# Editing an antibody Fv against a Streptomyces DUF3085 domain-containing protein

Target sequence: MTQNTGESYQLPDDSHLAQVLDRAEAPNAKADDVARIMCLLLAAEVRDILTGHEYPAPFDATGLELLCTAEGAVRTSGAYWTGDGTRREFEEAGAEYHLDAWACELDDTNRDTWSLLCELLSDDGATVRYRLDLTRAATL

Starting Fv: VH: QVQLKQSGPGLVQPSQSLSITCTVSGFSLKKYLYHWVRQSPGKGLEWLGVIVHEYITFYNTPFTSRLSINKDNSKSQVFFKMNSLQSNDTAIYYCARDGILGHRVLLYWGQGTLVTVSA VL: DILLTQSPVILSVSPGERVSFSCRASQSLGNRRHWYQQRTNGSPRLLIKYTYELESGIPSRFSGSGSGTDFTLSINSVESEDIADYYCQQTHSFTATFGAGTKLELK

Backbone model:
């Protein structure tokens, strides 16, 4: 049994996260900036879920599964990867709706930006599966 | 500055429907979660539901059969509809926005809409 | 649902006194415990988030503490503007719940 005993990635403090969210909200925000900020917020939400908002408690996550429909809508699946490559599902009730708040802002208009932070896992014509690299997402 | 403004008070007959519009200003509607909470003398503050995206809503279990939350990003409006009201639905109904990053801490609140269901 | 029990129902105090508001949860909570103030004819106002964190713009006389099932809001020295109802909230579970409230009034 292998456990990560430290933080998987570092994040800006909540004050900085609030500032970047305000920039994404601005009327003149660029689509690429919005996508990068949403990926950062996804990484922040994963840490929040896994630690129960107890920073700097240790947590182990390196990837987040994103599902993209044929129409371009992006959702999370409720699954993530640990540092040893194990795929797990979040145990916290409602984790998916927390994550989907940010994932839904990813779409075809900003795909070039967010997909560069991802590994393509599969494409069955109806659903494209991606692994978002949480370490890269966290380093806005 | 961020403001949530709700449509005015209502008197509702039993079994009728309630509709409230929450108009949001000072930020983009589409990037945040909007909650509805009601407050009554008997039950205090009660979380009713949240809209995460145009197609993604979650409702507190007792309300799933009669509650509908929708939004229109182009109008900066969130809509609340509840059917089949009874006297124990008399309450002040609030719209509220999450404070930070979808963490369900309600930082911005509307002024509230008093709804009275006649006996 | 997680039940939150607030006590007492009413706190009657003189200006300048220290007061504490108690909230107990039906199960152990993580750090997702919050406090709101509601003045007469007003909407709820966030005071404390995540047990200890004072929200921007809230006077420093307010503080929060807690662990496990119990958490507390304190006012170091009550001022007349603090006359209000106070509600605890948890967001540990999917369905957020609130306590029934504690009314703060002057003697």

The site is mostly helical and rich in acidic residues, with loops at Gly52–Glu54 and Glu92–Gly94. Numbering is sequential along each chain. Binder residues are marked VH or VL, and all others belong to the target.

All structures and binding outcomes here are computed predictions, not measurements. Each variant is compared with the parent sequence, the best design so far, and its edits carry forward only if it ranks better.

## 1. VH Tyr32 and VL Gly30

Changing VH tyrosine 32 to leucine and VL glycine 30 to leucine leaves predicted binding about the same. VH Leu32 still touches Glu25 but loses the hydrogen bond to it and the packing on Leu21. VL Leu30 reaches Gly52, which may compensate.

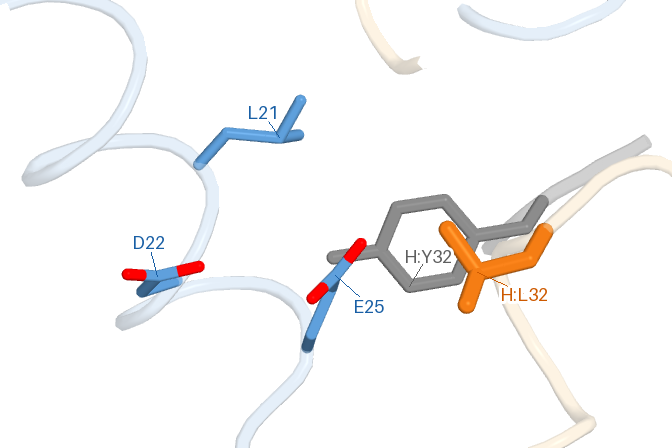
VH tyrosine 32 to leucine near Leu21, Asp22 and Glu25, with the old side chain gray, the new one orange and target residues blue. Here and below, any dashes link polar atoms that lie close in one sampled model; the text counts only contacts that most of the models share.

## 2. VL Asn31 and Phe94

With VL asparagine 31 to aspartate and VL phenylalanine 94 to tryptophan, predicted binding is weaker. VL Asp31 puts a negative charge beside Glu54, while VL Trp94 keeps Ala93 and Gly94 but loses Tyr97. Either could be responsible.

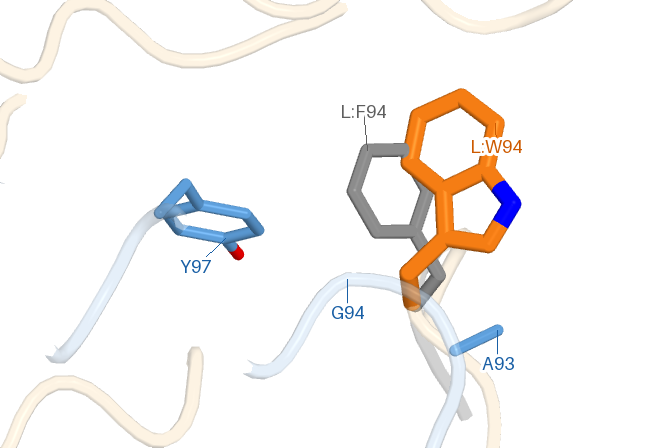
VL phenylalanine 94 to tryptophan, with Ala93, Gly94 and Tyr97.

## 3. VH His103

VH histidine 103 to valine ranks about level. The side-chain hydrogen bond to Glu45 gives way to a backbone bond to His98, so the Glu45 bond appears dispensable.

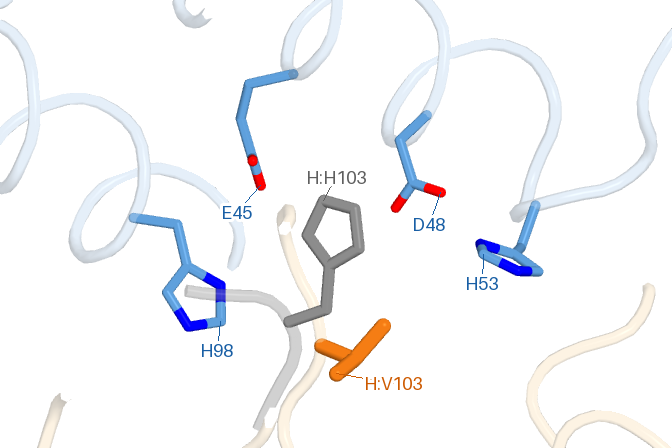
VH histidine 103 to valine, with Glu45, Asp48, His53 and His98.

## 4. VH Tyr32 and VL Tyr50

VH tyrosine 32 to phenylalanine plus VL tyrosine 50 to leucine is a predicted loss. VH Phe32 lacks the hydroxyl that bonded to Glu25 and leaves Leu21, while VL Leu50 lets go of target His53. Variant 1 tolerated similar losses at VH 32, which casts suspicion on the VL edit.

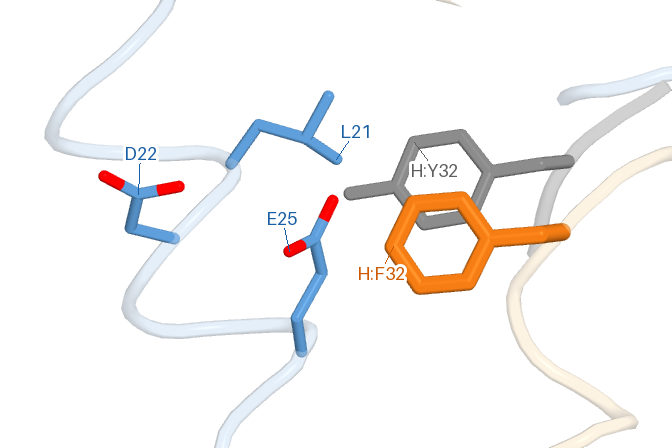
VH tyrosine 32 to phenylalanine beside Leu21, Asp22 and Glu25.

## 5. VH Arg104 and VL Tyr50

The variant with VH arginine 104 to methionine and VL tyrosine 50 to leucine ranks worse. VH Met104 keeps Tyr97 but loses His98 and removes a positive charge facing an acidic surface. VL Leu50 only grazes target His53, so both edits are suspects.

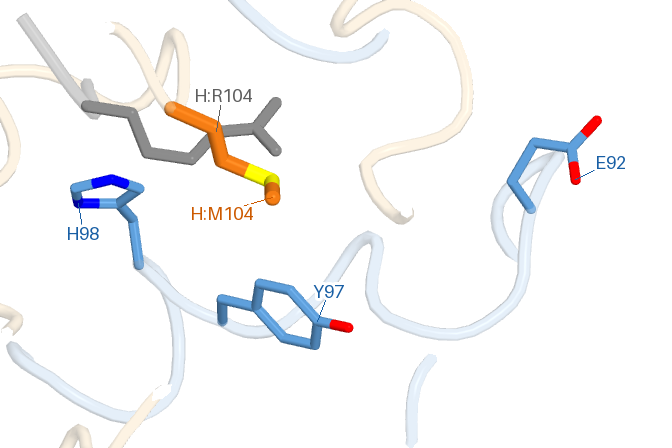
VH arginine 104 to methionine, with Glu92, Tyr97 and His98.

## 6. VL Tyr50

VL tyrosine 50 to glutamate is expected to enhance affinity, and it joins the parent sequence. Glutamate keeps the contact with target His53, although it sits near the like-charged Asp48. The benefit may come from its neighbors: VL Asn31 now hydrogen-bonds to the Gly52 backbone, VL Arg32 rests against Gly52, and VL Glu53 bonds to target His53.

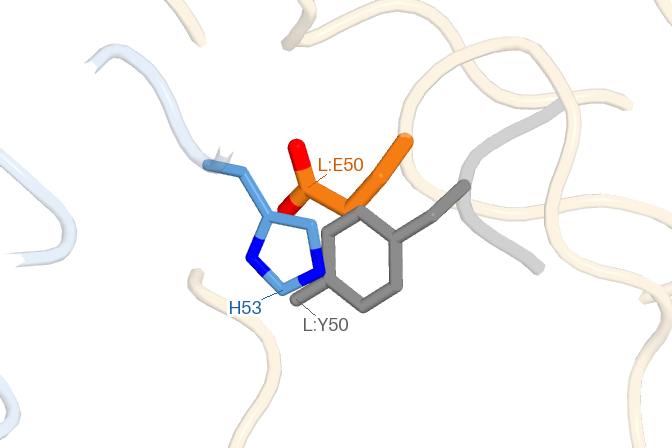
VL tyrosine 50 to glutamate beside target His53.

## 7. VH Phe58 and VL Arg32

Predicted binding weakens with VH phenylalanine 58 to tryptophan and VL arginine 32 to asparagine. VH Trp58 keeps Tyr97 and adds Glu96. Short, neutral VL Asn32 loses the salt bridges to Asp48 and Glu92 and the bond to the Asp48 backbone, making it the likelier cause.

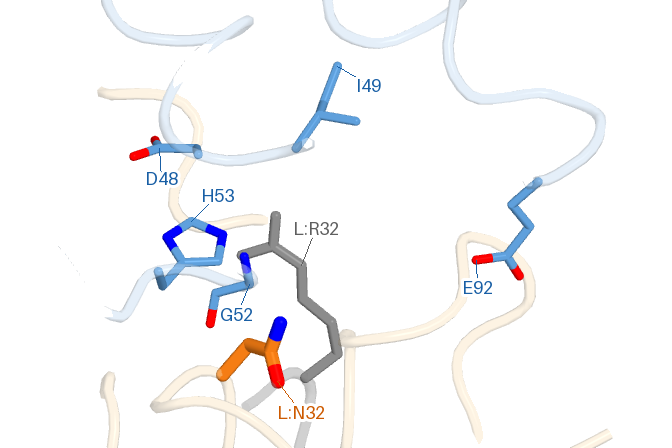
VL arginine 32 to asparagine, with Asp48, Ile49, Gly52, target His53 and Glu92.

## 8. VH Lys30 and Arg104

Combining VH lysine 30 to arginine with VH arginine 104 to tyrosine gives a large predicted loss. VH Arg30 gains a salt bridge to Glu105, but VH Tyr104 holds only His98, giving up packing and hydrogen bonding with Tyr97. Contacts with Leu17 and Ala101 also disappear, suggesting that the rigid ring unsettles the wider interface.

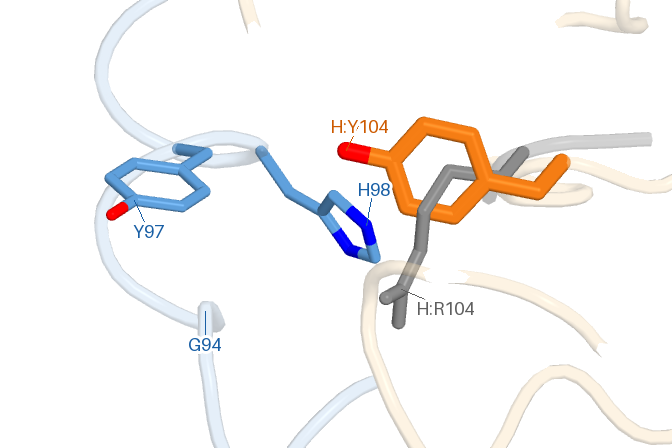
VH arginine 104 to tyrosine, with Gly94, Tyr97 and His98.

## 9. VH Lys31

VH lysine 31 to phenylalanine ranks better and is carried forward. Where lysine touched only Glu25, the ring lies against Leu21, Ala24, Glu25, Met38 and Glu105. Covering this partly hydrophobic patch probably explains the predicted gain.

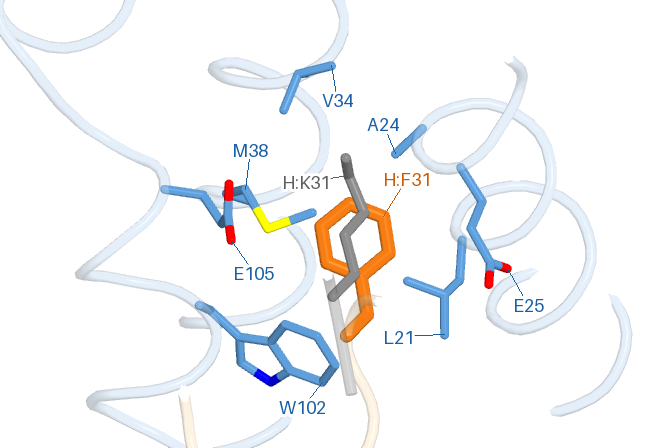
VH lysine 31 to phenylalanine among Leu21, Ala24, Glu25, Val34, Met38, Trp102 and Glu105.

## 10. VH Gly99

VH glycine 99 to threonine makes no appreciable difference to predicted binding. Both residues merely brush His98, so the added side chain finds little to do.

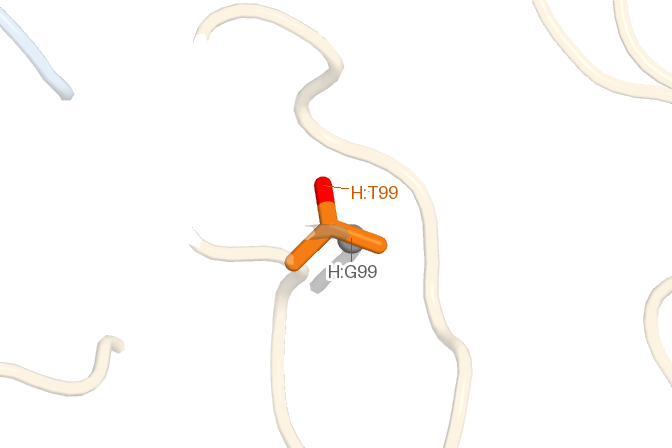
VH glycine 99 to threonine, with no target residue close enough to draw.

## 11. VH Leu101 and VL Arg32

With VH leucine 101 to glycine and VL arginine 32 to tyrosine, predicted binding is far weaker. Glycine has no side chain to cover Leu17. VL Tyr32 keeps the Asp48 backbone bond and meets Gly52 and target His53, but cannot form salt bridges with Asp48 and Glu92. Both losses plausibly contribute.

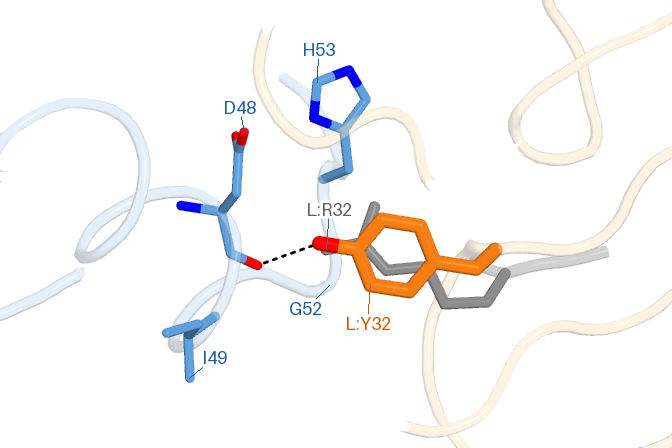
VL arginine 32 to tyrosine near Asp48, Ile49, Gly52 and target His53, with the old binder laid onto the new pose.

## 12. VL Glu53 and Phe94

VL glutamate 53 to histidine with VL phenylalanine 94 to leucine brings a predicted gain, and both edits enter the parent sequence. VL His53 trades a hydrogen bond to target His53 for packing against it, and bonds to Glu54 as VL Tyr52 lets go. VL Leu94 keeps the Tyr97 contacts and adds Ala93. Removing an acid near Glu54 may help, but neither edit is tested alone.

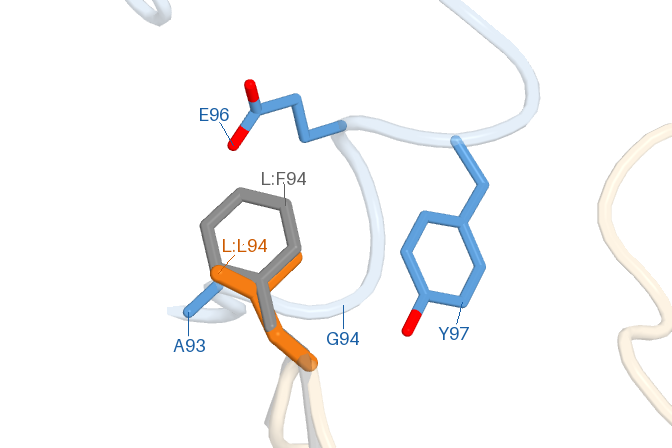
VL phenylalanine 94 to leucine, with Ala93, Gly94, Glu96 and Tyr97.

## 13. VL Glu50 and His92

Changing VL glutamate 50 to tyrosine and VL histidine 92 to lysine is expected to reduce affinity. VL Tyr50 still touches target His53, but VL His53 no longer does. VL Lys92 loses the packing on Glu92 and the backbone bonds to Ala93 and Gly94. The result fits variant 6's preference for glutamate, though lysine may share the blame.

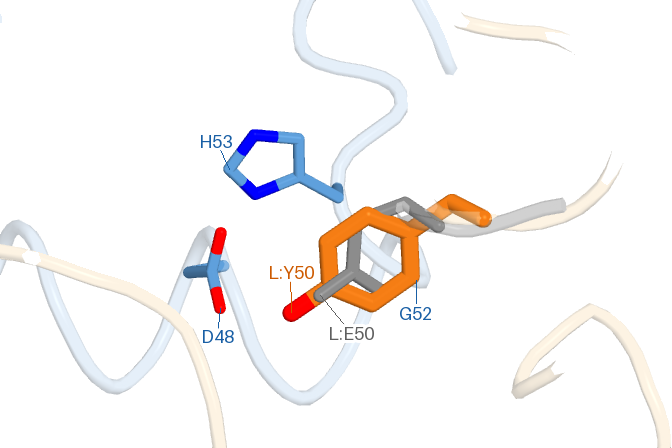
VL glutamate 50 to tyrosine, with Asp48, Gly52 and target His53.

## 14. VH Lys30 and Phe58

VH lysine 30 to histidine plus VH phenylalanine 58 to serine ranks much like the parent sequence. VH 30 loses its backbone bond to Glu25, and VH Ser58 leaves Glu96 but keeps Tyr97, which VH Ile56 now also touches. A large ring at VH 58 seems optional.

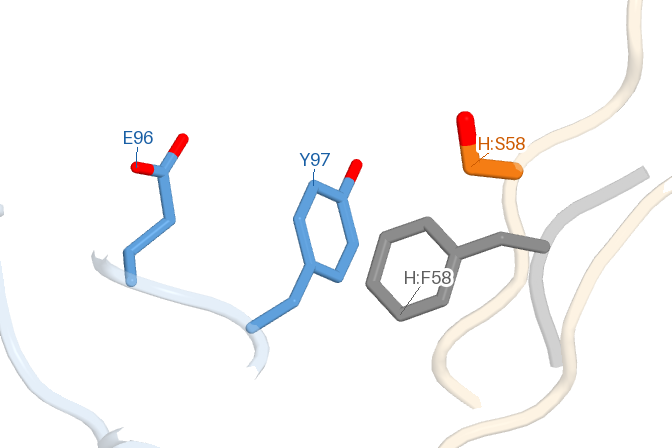
VH phenylalanine 58 to serine beside Glu96 and Tyr97.

## 15. VH Ile100 and Gly102

Predicted binding holds steady with VH isoleucine 100 to valine and VH glycine 102 to threonine. The shorter VH Val100 barely reaches Leu21, and VH Thr102 makes no lasting contact where glycine had only marginal ones. New packing by VH Leu101 on Asp14 and VH His103 on Ala101 may offset the losses.

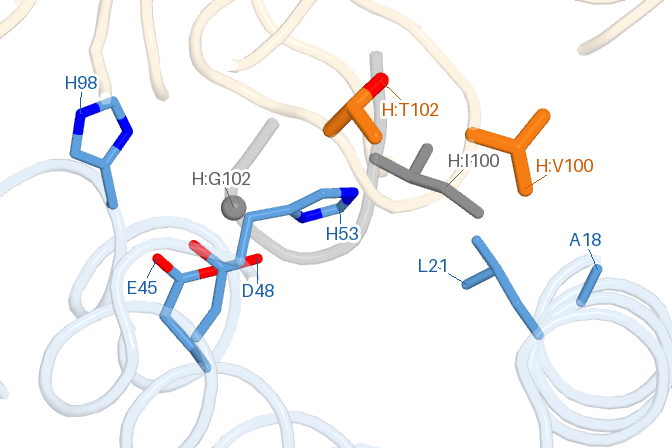
VH isoleucine 100 to valine and glycine 102 to threonine, with Ala18, Leu21, Glu45, Asp48, target His53 and His98.

## 16. VH Phe58 and Gly102

VH phenylalanine 58 to histidine with VH glycine 102 to threonine makes predicted binding stronger, so both edits are kept. VH His58 gives up Glu96 but adds a hydrogen bond to its packing on Tyr97. Elsewhere, VH Lys30 forms a salt bridge with Glu105 and VH Phe31 reaches Val34. VH Thr102 again has no stable contact, so histidine is the likelier contributor, though it is not isolated.

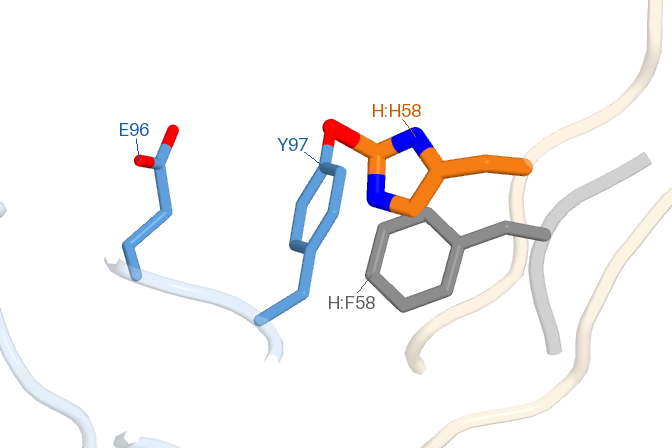
VH phenylalanine 58 to histidine beside Glu96 and Tyr97.

## 17. VH Leu101 and VL His92

VH leucine 101 to glycine together with VL histidine 92 to phenylalanine ranks worse. Packing on Asp14, Leu17 and Ala18 vanishes, the pose shifts, and VH His58 loses its bond to Tyr97. VL Phe92 gains contacts along Glu91–Gly94, apparently too little to compensate. As in variant 11, the missing leucine is a plausible cause.

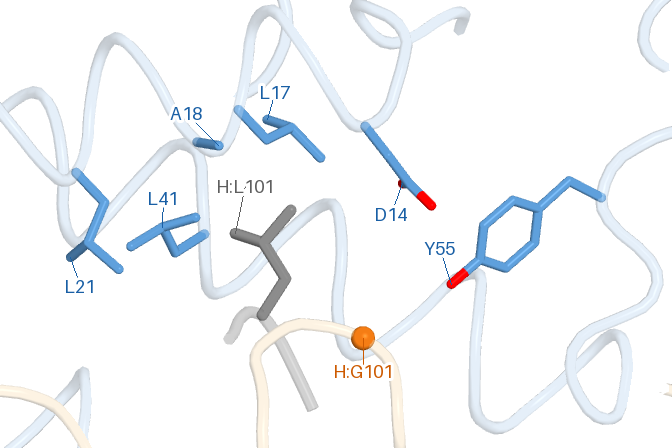
VH leucine 101 to glycine, with Asp14, Leu17, Ala18, Leu21, Leu41 and Tyr55.

## What this target wants from a binder

The best design is variant 16, which ranks far better than the start and has a confidently predicted interface. It carries VH Phe31, His58 and Thr102, and VL Glu50, His53 and Leu94.

Final Fv: VH: QVQLKQSGPGLVQPSQSLSITCTVSGFSLKFYLYHWVRQSPGKGLEWLGVIVHEYITHYNTPFTSRLSINKDNSKSQVFFKMNSLQSNDTAIYYCARDGILTHRVLLYWGQGTLVTVSA VL: DILLTQSPVILSVSPGERVSFSCRASQSLGNRRHWYQQRTNGSPRLLIKETYHLESGIPSRFSGSGSGTDFTLSINSVESEDIADYYCQQTHSLTATFGAGTKLELK

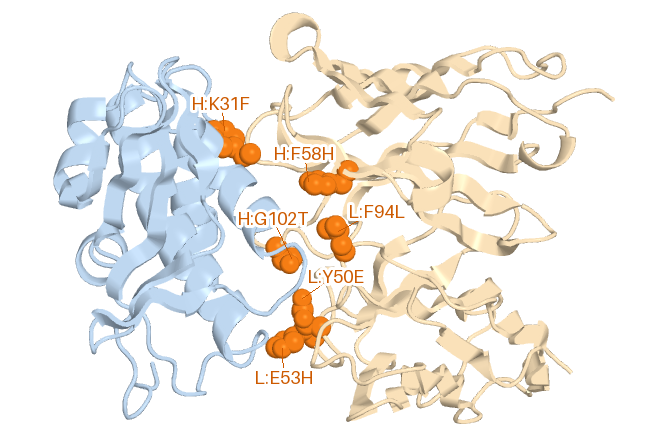
The final complex, with the target pale blue, the binder pale orange and side chains that differ from the start as orange spheres.

The predictions favor hydrophobic side chains on the helices: phenylalanine at VH 31 over Leu21, Val34 and Met38, and leucine at VH 101 over Leu17 and Ala18. They favor arginine at VL 32 and VH 104, both of which pair with Asp48 and Glu92 in the final model. Tyr97 suits histidine at VH 58 and leucine at VL 94, while the Gly52–Glu54 loop suits polar VL Asn31, Glu50 and His53. Of these choices, only VH Phe31 and VL Glu50 are supported by single edits.

The paired edits suggest avoiding neutral replacements for either arginine, glycine at VH 101, leucine at VL 50, aspartate at VL 31 and tryptophan at VL 94. VH 99 and 103 appear more forgiving.